The target is a DUF559 domain-containing protein from a Planctomycetia bacterium, and the sequence used may be a single domain of it. Its binding site spans two helical segments and an adjoining loop, and mixes charged side chains with aromatic ones.

Target sequence: MKYSKLPRPPKSACQLARNLRNNMTESEWKLWGHIRRKQLGVRFKRQVPIGNYIVDFFALEIGLVVEVDGSQHFSEKGEQKDKIRSNFLQDYGIKIARYANLEIFENIDGVVKDLVQIVNNMRTNEKSSPKLGRI

Starting nanobody (VHH): QVQLVESGGGLVQVGGSLRLSCVVSGSVSNVQYVGWYRQAPGKRREMVADIFRSGKKYYAGSVKGRFTISRDNAKKTSYLQMNNVKPEDTGVYYCRLFTDDSYWGQGTQVTVSS

Co-folded model of the target and the binder:
């Protein structure tokens, strides 16, 4: 799986990302507490602008986005926005892992176990693939 | 400078109760949540309970309905009330204070005997 060169984010996306880092939700804080500082074997950054979108957590080294989804993602309108955003990220070769708020709050150990498997699988493929470019 | 000290562990009979305490000393700001974790021999450390800044509480499925997390902000203390304990509750219990950095206690042993 190849990673494409990522687009430079506009200033407005960078500013919003800074604001979101200061105002993360409780579920985002909880997940961050379990993935920060290479706890899963790769470095994640939080509230990262990619193009016009801001992703919850991003491991640039392997091209993995991790997101905490609320109930709004099950509405018809929310599903359309998620599809457009997912297609944008996937066109660059980025993998997306999504977890519901309730999974984060009540089954964080299951979430972490799943993420470790994803990260390990992607690191094995990364050793056989070109590094993710960034400009 | 910030130190977490757990206490209240020990031997408890199956079906019994135990209350763990975690006292925070030193100054810390921007606490997002306080958590209790446990580790049985040969197992990974696992989440038991969290209490968030908002006061909302969450529990692992294995302890929901049996354990209660609480806090006393004036005493800078978190509590884990363990009721109806089971053999699988045996392990070292750790408290965690999360700010954007993690502070961990040294742990307190809980042993559930038949």
């Amino acid at each position: 799986m190849k990673y494409s060169k990522l687009p430079r984010p506009p200033k407005s996306a960078c500013q919003l990302a800074r604001n979101l880092r200061n105002n993360m939700t409780e579920s985002e804080w909880k997940l961050w507490g379990h993935i920060r500082r290479k706890q899963l074997g790769v470095r994640f950054k939080r509230q990262v602008p990619i193009g016009n979108y801001i992703v919850d957590f991003f491991a640039l080294e392997i091209g993995l986005v991790v997101e905490v989804d609320g109930s709004q993602h099950f509405s018809e309108k929310g599903e359309q926005k998620d599809k457009i955003r997912s297609n944008f990220l996937q066109d660059y070769g980025i993998k997306i892992a999504r977890y519901a708020n309730l999974e984060i709050f009540e089954n964080i150990d299951g979430v972490v176990k799943d993420l470790v498997q994803i990260v390990n699988n992607m690191r094995t493929n990364e050793k056989s693939s070109p590094k993710l470019g960034r400009i | 400078q910030v130190q977490l000290v757990e206490s209240g562990g020990g031997l408890v009979q199956v079906g019994g109760s135990l209350r763990l305490s975690c006292v925070v000393s030193g100054s810390v700001s921007n606490v997002q949540y306080v958590g209790w974790y446990r580790q049985a021999p040969g197992k990974r450390r696992e989440m038991v309970a969290d209490i968030f800044r908002s006061g909302k509480k969450y529990y692992a499925g294995s302890v929901k309905g049996r354990f209660t997390i609480s806090r006393d902000n004036a005493k800078k203390t978190s509590y884990l009330q363990m009721n109806n304990v089971k053999p699988e509750d045996t392990g070292v219990y750790y408290c965690r204070l999360f700010t954007d950095d993690s502070y961990w206690g040294q742990g307190t042993q809980v042993t559930v005997s038949s």

All structures and outcomes here are computed predictions, plausible but untested by experiment. Residues are numbered sequentially along each chain, without an antibody scheme. Every mutation is in the binder, and each design is made from and compared with the parent sequence, the best so far.

Design 1, F52V+Y58F, alters two aromatic residues in CDR2. Binder Phe52 lies against target Glu26, Lys30 and Phe105, and binder Tyr58 also rests on Phe105. The design ranks far lower, and the model cannot place it reliably on the target. Valine may be too small to cover the surface under Phe52, although the two mutations are not separated here.

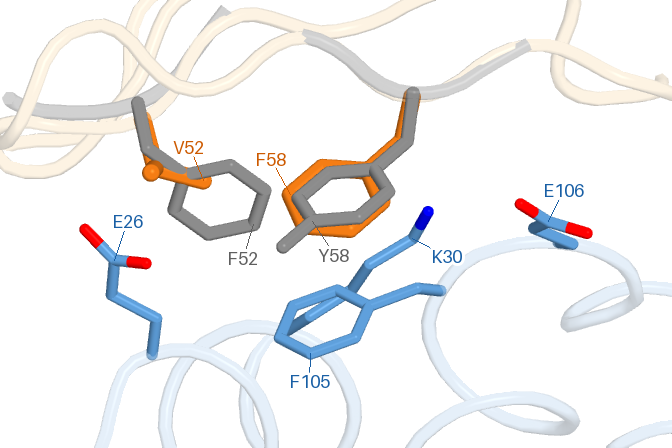
F52V+Y58F beside target Glu26, Lys30, Phe105 and Glu106, with old side chains in gray, new ones in orange and target residues in blue. Only one of the repeated predictions is pictured each time, with dashes for its possible hydrogen bonds; the discussion ignores those that don't recur across predictions.

Design 2, S102D, replaces a CDR3 serine that only grazes target Arg36. The mutation is predicted to boost binding and enters the parent sequence. Asp102 forms a salt bridge with Arg36, the likely source of the gain. Nearby, binder Thr99 and Asp100 gain backbone hydrogen bonds to target Arg36 and Arg37, respectively, while Asp100 gives up its contacts with target Trp29, Trp32 and Arg46.

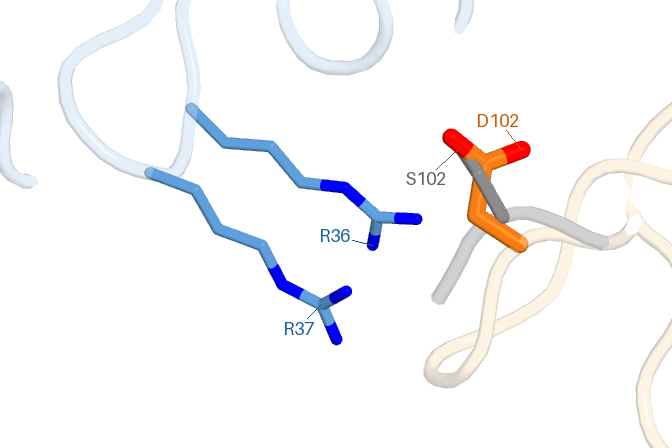
S102D with target Arg36 and Arg37.

Design 3 is Q32Y+Y58F. Binder Gln32, in CDR1, leans on target Trp29 and hydrogen-bonds to it, while binder Tyr58 contacts target Phe105. The ranking is essentially unchanged, so the parent sequence stays. Both new rings keep the respective packing partners, and binder Lys56 gains a salt bridge to target Glu26. Neither the Gln32 hydrogen bond nor the Tyr58 hydroxyl appears essential, which points to F52V as the main liability in design 1.

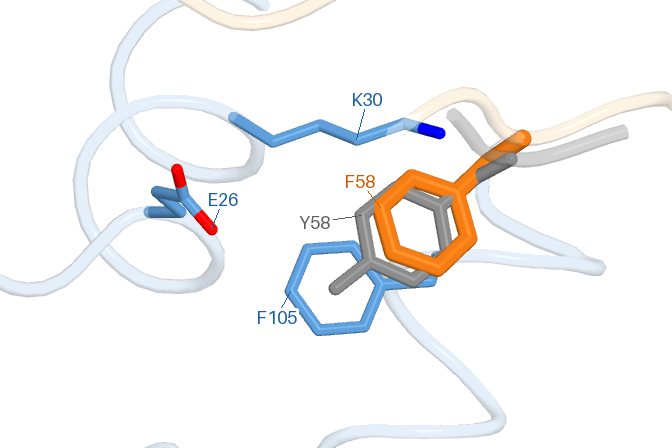
Y58F with target Glu26, Lys30 and Phe105.

Design 4, K56N+D100E, changes a CDR2 lysine in marginal contact with target Glu26 and a CDR3 aspartate with a backbone hydrogen bond to target Arg37. It comes out ahead in the prediction, and both mutations are kept. Asn56 packs against Glu26 and hydrogen-bonds to it, and Glu100 makes backbone hydrogen bonds to target Arg36 and Arg37. Binder Tyr58 also gains a hydrogen bond to Glu26, and binder Met47 meets target Lys30. A better polar fit in either loop could explain the gain.

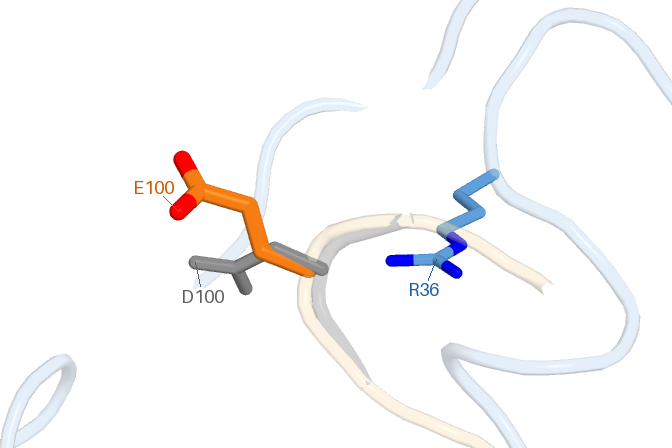
D100E next to target Arg36.

In design 5, D50A+Y58H, both mutations fall in CDR2. Asp50 sits against target Lys30 in a salt bridge, and Tyr58 touches target Phe105 and Glu26. By the model, this design is far less likely to bind, and no dependable complex emerges. Alanine cannot balance the lysine's charge, and histidine offers a smaller, more polar ring, so either change may be responsible.

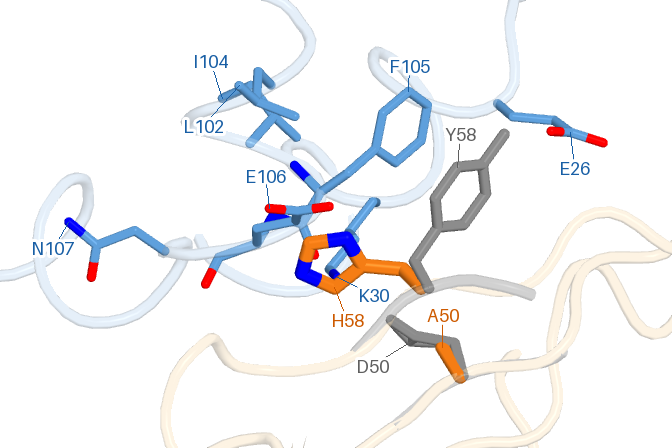
D50A+Y58H amid target residues including Glu26, Lys30 and Phe105.

Design 6, Y33F+Y59Q, replaces a CDR1 tyrosine resting on target Lys30 and a CDR2 tyrosine at the fringe of target Phe105 and Glu106. It ranks higher and becomes the parent sequence. Phe33 and Gln59 make much the same contacts as their predecessors, but binder Gly61 gains a backbone-to-backbone hydrogen bond with Glu106. The binder may seat more closely there, though neither mutation can be credited alone.

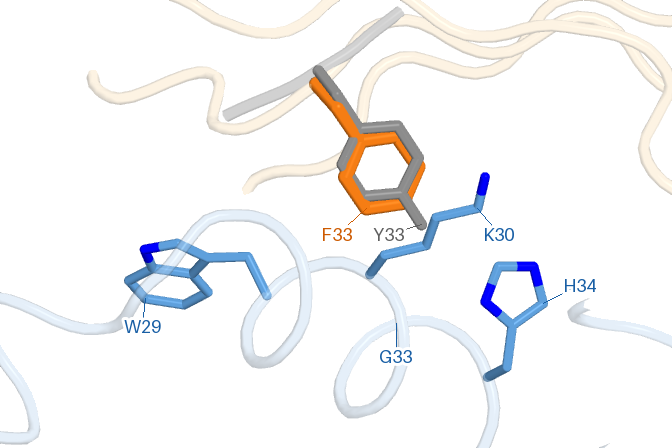
Y33F with target Trp29, Lys30, Gly33 and His34.

Design 7 is Q32Y+F98L. Binder Gln32 contacts target Trp29, and Phe98 in CDR3 covers target Trp29, Trp32, Gly33 and Arg36. The pair is predicted to diminish binding and is dropped. Tyr32 packs without the hydrogen bond, and Leu98 no longer reaches Trp32. Binder Glu100 loses its bond to Arg36, although binder Asp101 gains contacts with target Arg36 and Arg37. Since Q32Y is tolerated in design 3, the smaller leucine is the likelier cause.

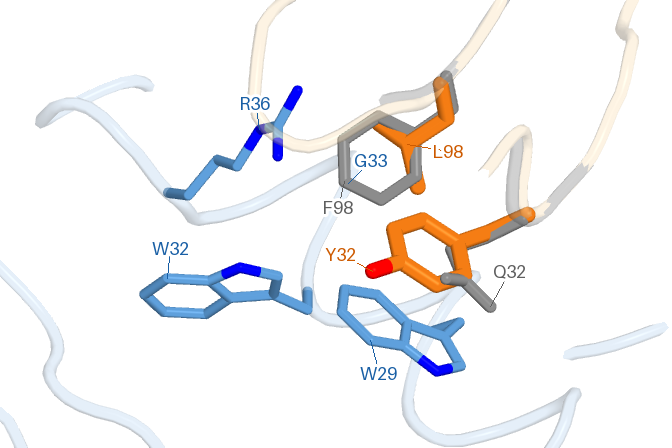
Q32Y+F98L against target Trp29, Trp32, Gly33 and Arg36.

Design 8, D50T+T99S, changes the aspartate paired with target Lys30 and the CDR3 threonine with a backbone hydrogen bond to target Arg36. It comes out far behind in the prediction, with no reliable placement. A backbone bond should remain available to serine, whereas threonine cannot form a salt bridge, so the lost charge at position 50 is the more plausible explanation.

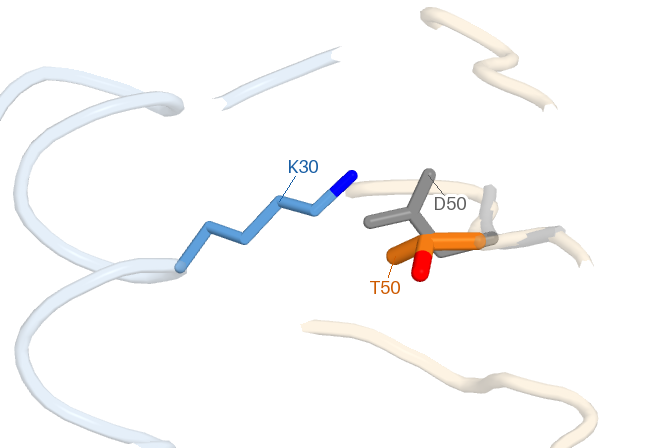
D50T beside target Lys30.

Design 9, S54N+R96K, involves two hydrogen-bonding residues: Ser54 in CDR2 reaches target Glu26, and Arg96 in CDR3 reaches the backbone of target Gly33. It ranks lower than the parent sequence. Asn54 preserves its bond, but Lys96 scarcely meets Gly33. Binder Glu100 also loses its bond to target Arg36, while binder Asp101 pairs with target Arg37. Lysine keeps the charge but probably lacks the reach and geometry of arginine's guanidinium group.

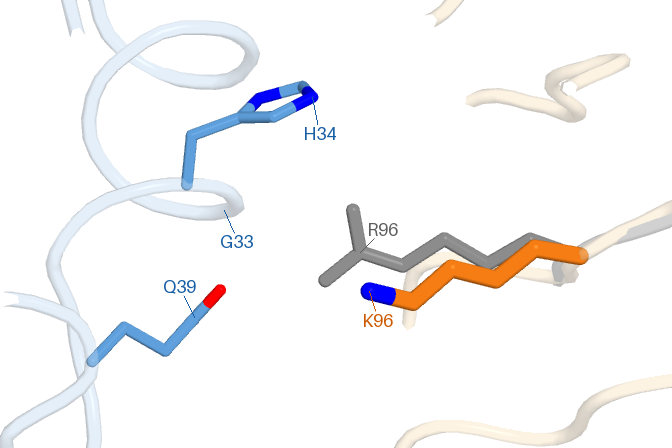
R96K with target Gly33, His34 and Gln39.

Design 10 carries S54R alone, at the serine that hydrogen-bonds to target Glu26. It comes out about level in the prediction and is not adopted. Arg54 only brushes Glu26, forming no salt bridge despite the opposite charge. The serine's hydrogen bond therefore seems dispensable.

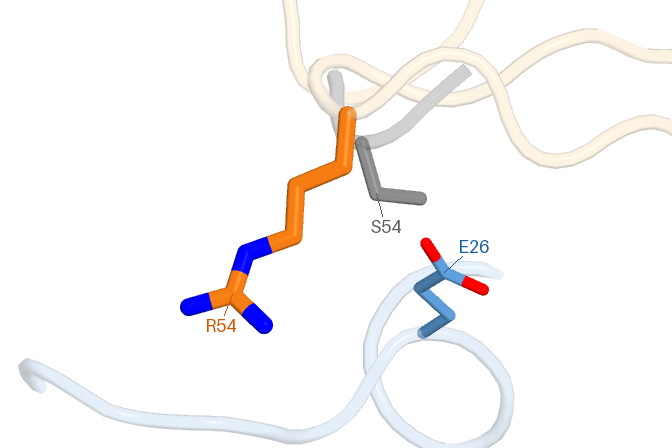
S54R near target Glu26.

Design 11, F33Y+F98M, changes the binder rings lying on target Lys30 and on the patch around target Trp29 and Trp32. The model finds it less likely to bind. Tyr33 and Met98 retain all the same partners, so the contacts do not explain the decline. Flexible methionine may fit less snugly than a flat ring, or the restored hydroxyl may undo some of the gain in design 6.

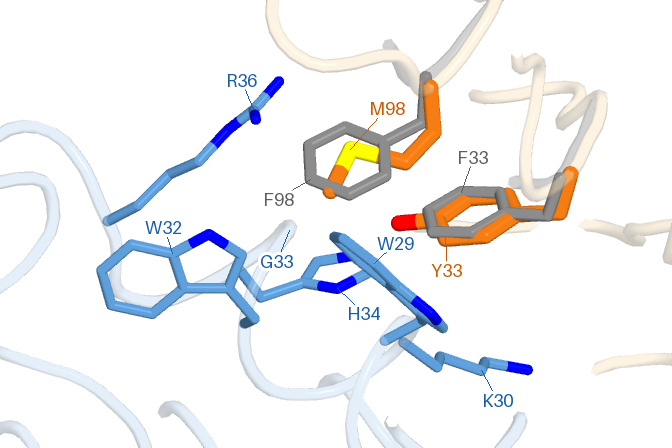
F33Y+F98M with target residues including Trp29, Lys30, Trp32 and Arg36.

Design 12 is F52V+F98A. Binder Phe52 spans target Glu26, Lys30 and Phe105, and binder Phe98 spans target Trp29, Trp32, Gly33 and Arg36. The design ranks far lower and yields no trustworthy complex. Removing both rings probably leaves too little packing surface. Because F52V is already suspect, the separate cost of F98A is unknown.

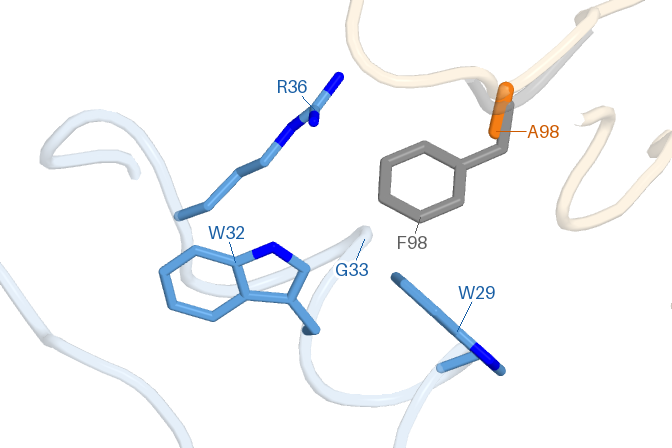
F98A facing target Trp29, Trp32, Gly33 and Arg36.

Design 13, Y58Q+D102Q, puts glutamine in place of the tyrosine on target Phe105 and the aspartate paired with target Arg36. Together the mutations are predicted to diminish binding sharply, and the binder's position becomes uncertain. Glutamine supplies neither an aromatic face nor a negative charge, and both losses may contribute.

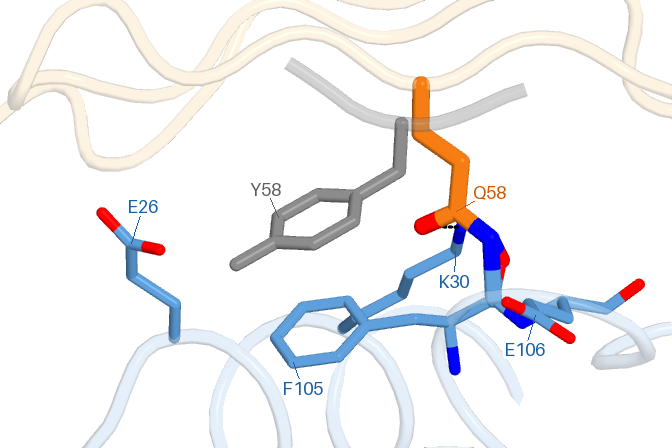
Y58Q with target Glu26, Lys30, Phe105 and Glu106.

In design 14, Q32V+Y58R, the original residues contact target Trp29 and Phe105, respectively. The prediction puts it far behind, without a well-defined binding mode. A flexible, charged arginine may be a poor substitute for a ring beside Phe105, especially near the positive target Lys30, but a cost from Val32 cannot be excluded.

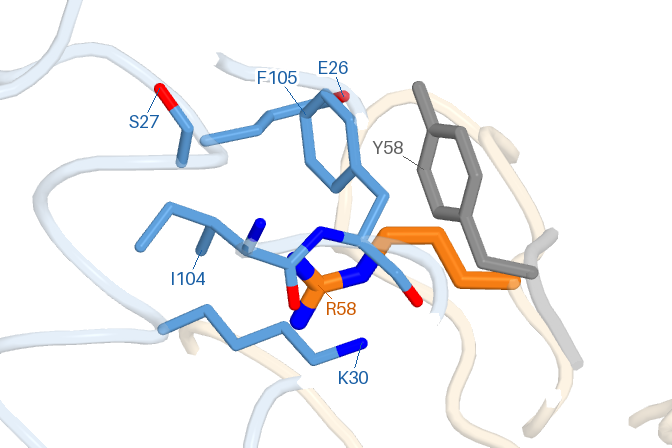
Y58R among target residues including Glu26, Lys30 and Phe105.

Design 15, Y58T+D102N, again changes the binder's partners for target Phe105 and Arg36. It is much less likely to bind, by the model. Thr58 still touches Phe105 and adds a hydrogen bond to target Lys30, while Asn102 keeps only a faint contact with Arg36. The new bond apparently cannot make up for the smaller packing surface, the missing salt bridge, or both.

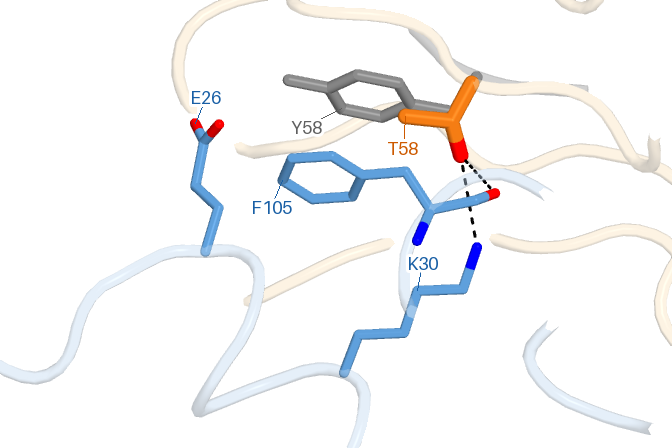
Y58T beside target Glu26, Lys30 and Phe105.

Design 16 has the single mutation F98D, at the CDR3 ring that covers target Trp29, Trp32, Gly33 and Arg36. It ranks far lower, and the model finds no convincing way to seat it. Although Arg36 is nearby, the patch is largely nonpolar, and a short carboxylate there probably sacrifices packing while being costly to strip of water.

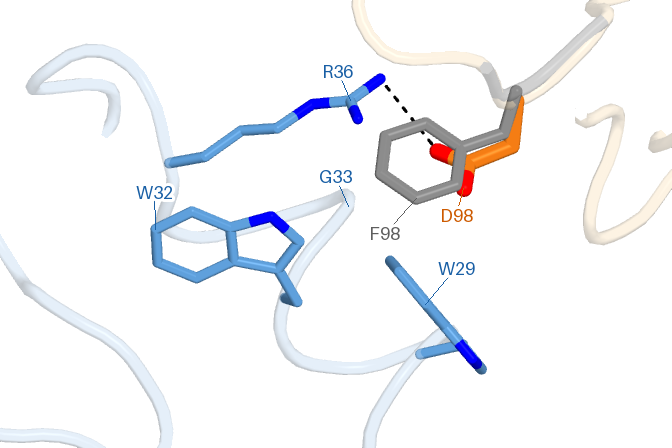
F98D with target Trp29, Trp32, Gly33 and Arg36.

Design 17, R96H+D101S, changes the CDR3 arginine bonded to the backbone of target Gly33 and an aspartate that only skims target Arg36 and Arg37. It comes out behind in the prediction. His96 has no consistent contact with the target, Ser101 remains peripheral, and binder Phe98 loses touch with target Trp32. As in design 9, the decline may reflect loss of the arginine's hydrogen bond, which could help position CDR3.

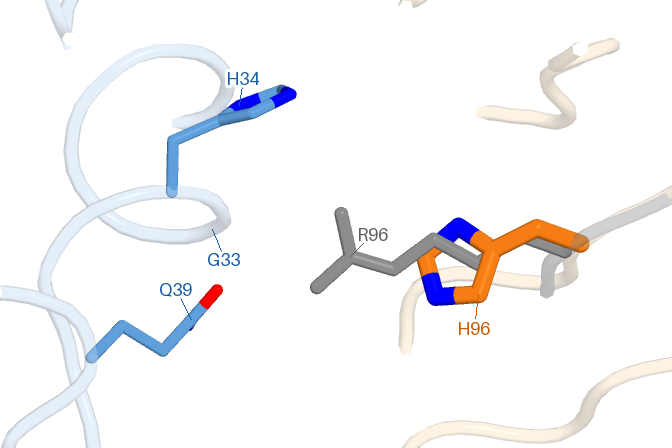
R96H with target Gly33, His34 and Gln39.

Design 18 is D50G+F98Y, at the aspartate paired with target Lys30 and the ring lying on target Trp29, Trp32, Gly33 and Arg36. It ranks far lower, with no credible bound arrangement, and the parent sequence stands. The result resembles those of the other Asp50 replacements, suggesting that the salt bridge matters, although the added hydroxyl at position 98 may also fit poorly.

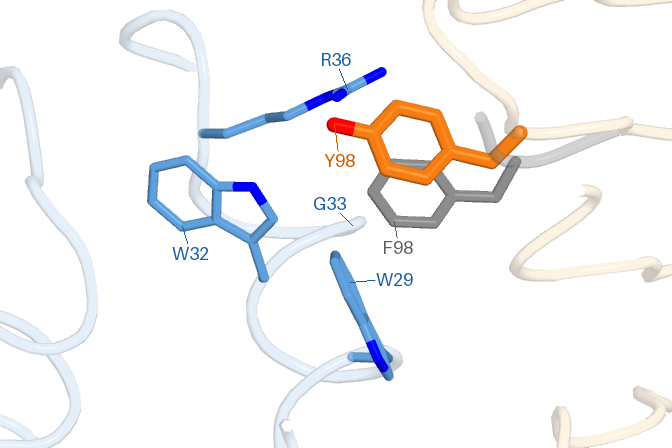
F98Y against target Trp29, Trp32, Gly33 and Arg36.

The best overall is design 6, which carries Y33F+K56N+Y59Q+D100E+S102D. It ranks far higher than the starting nanobody, and its interface is predicted with confidence.

Final sequence: QVQLVESGGGLVQVGGSLRLSCVVSGSVSNVQFVGWYRQAPGKRREMVADIFRSGNKYQAGSVKGRFTISRDNAKKTSYLQMNNVKPEDTGVYYCRLFTEDDYWGQGTQVTVSS

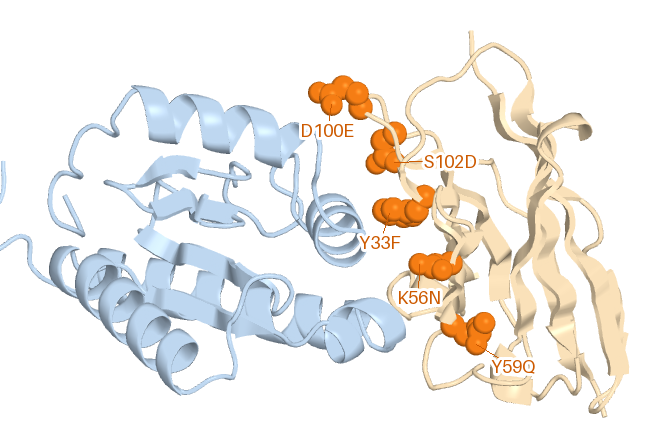
The whole final complex, with the target in pale blue, the binder in pale orange and side chains that differ from the start as orange spheres.

Against this target, the predictions favor a binder with aromatic packing supported by well-placed acidic residues. Binder Phe98 covers the patch around target Trp29 and Trp32, while binder Phe52 and a tyrosine or phenylalanine at position 58 meet target Phe105. Binder Asp50 pairs with target Lys30, and binder Asp102 with target Arg36. Single mutations support the roles of positions 98 and 102, whereas the others are inferred from paired changes.

Around this core, the model favors binder Arg96 for its hydrogen bond to the backbone of target Gly33. It also favors binder Asn56 with Glu100, and Phe33 with Gln59, each gained as a pair. Binder position 54 appears permissive, and position 32 seems to accept tyrosine. Framework residues Tyr37, Met47 and Lys64 contact the target, but their importance is untested. The changes to avoid are small or nonaromatic side chains at binder positions 52, 58 and 98, a carboxylate against the target's tryptophans, loss of the negative charge at 50 or 102, and shorter substitutes for Arg96.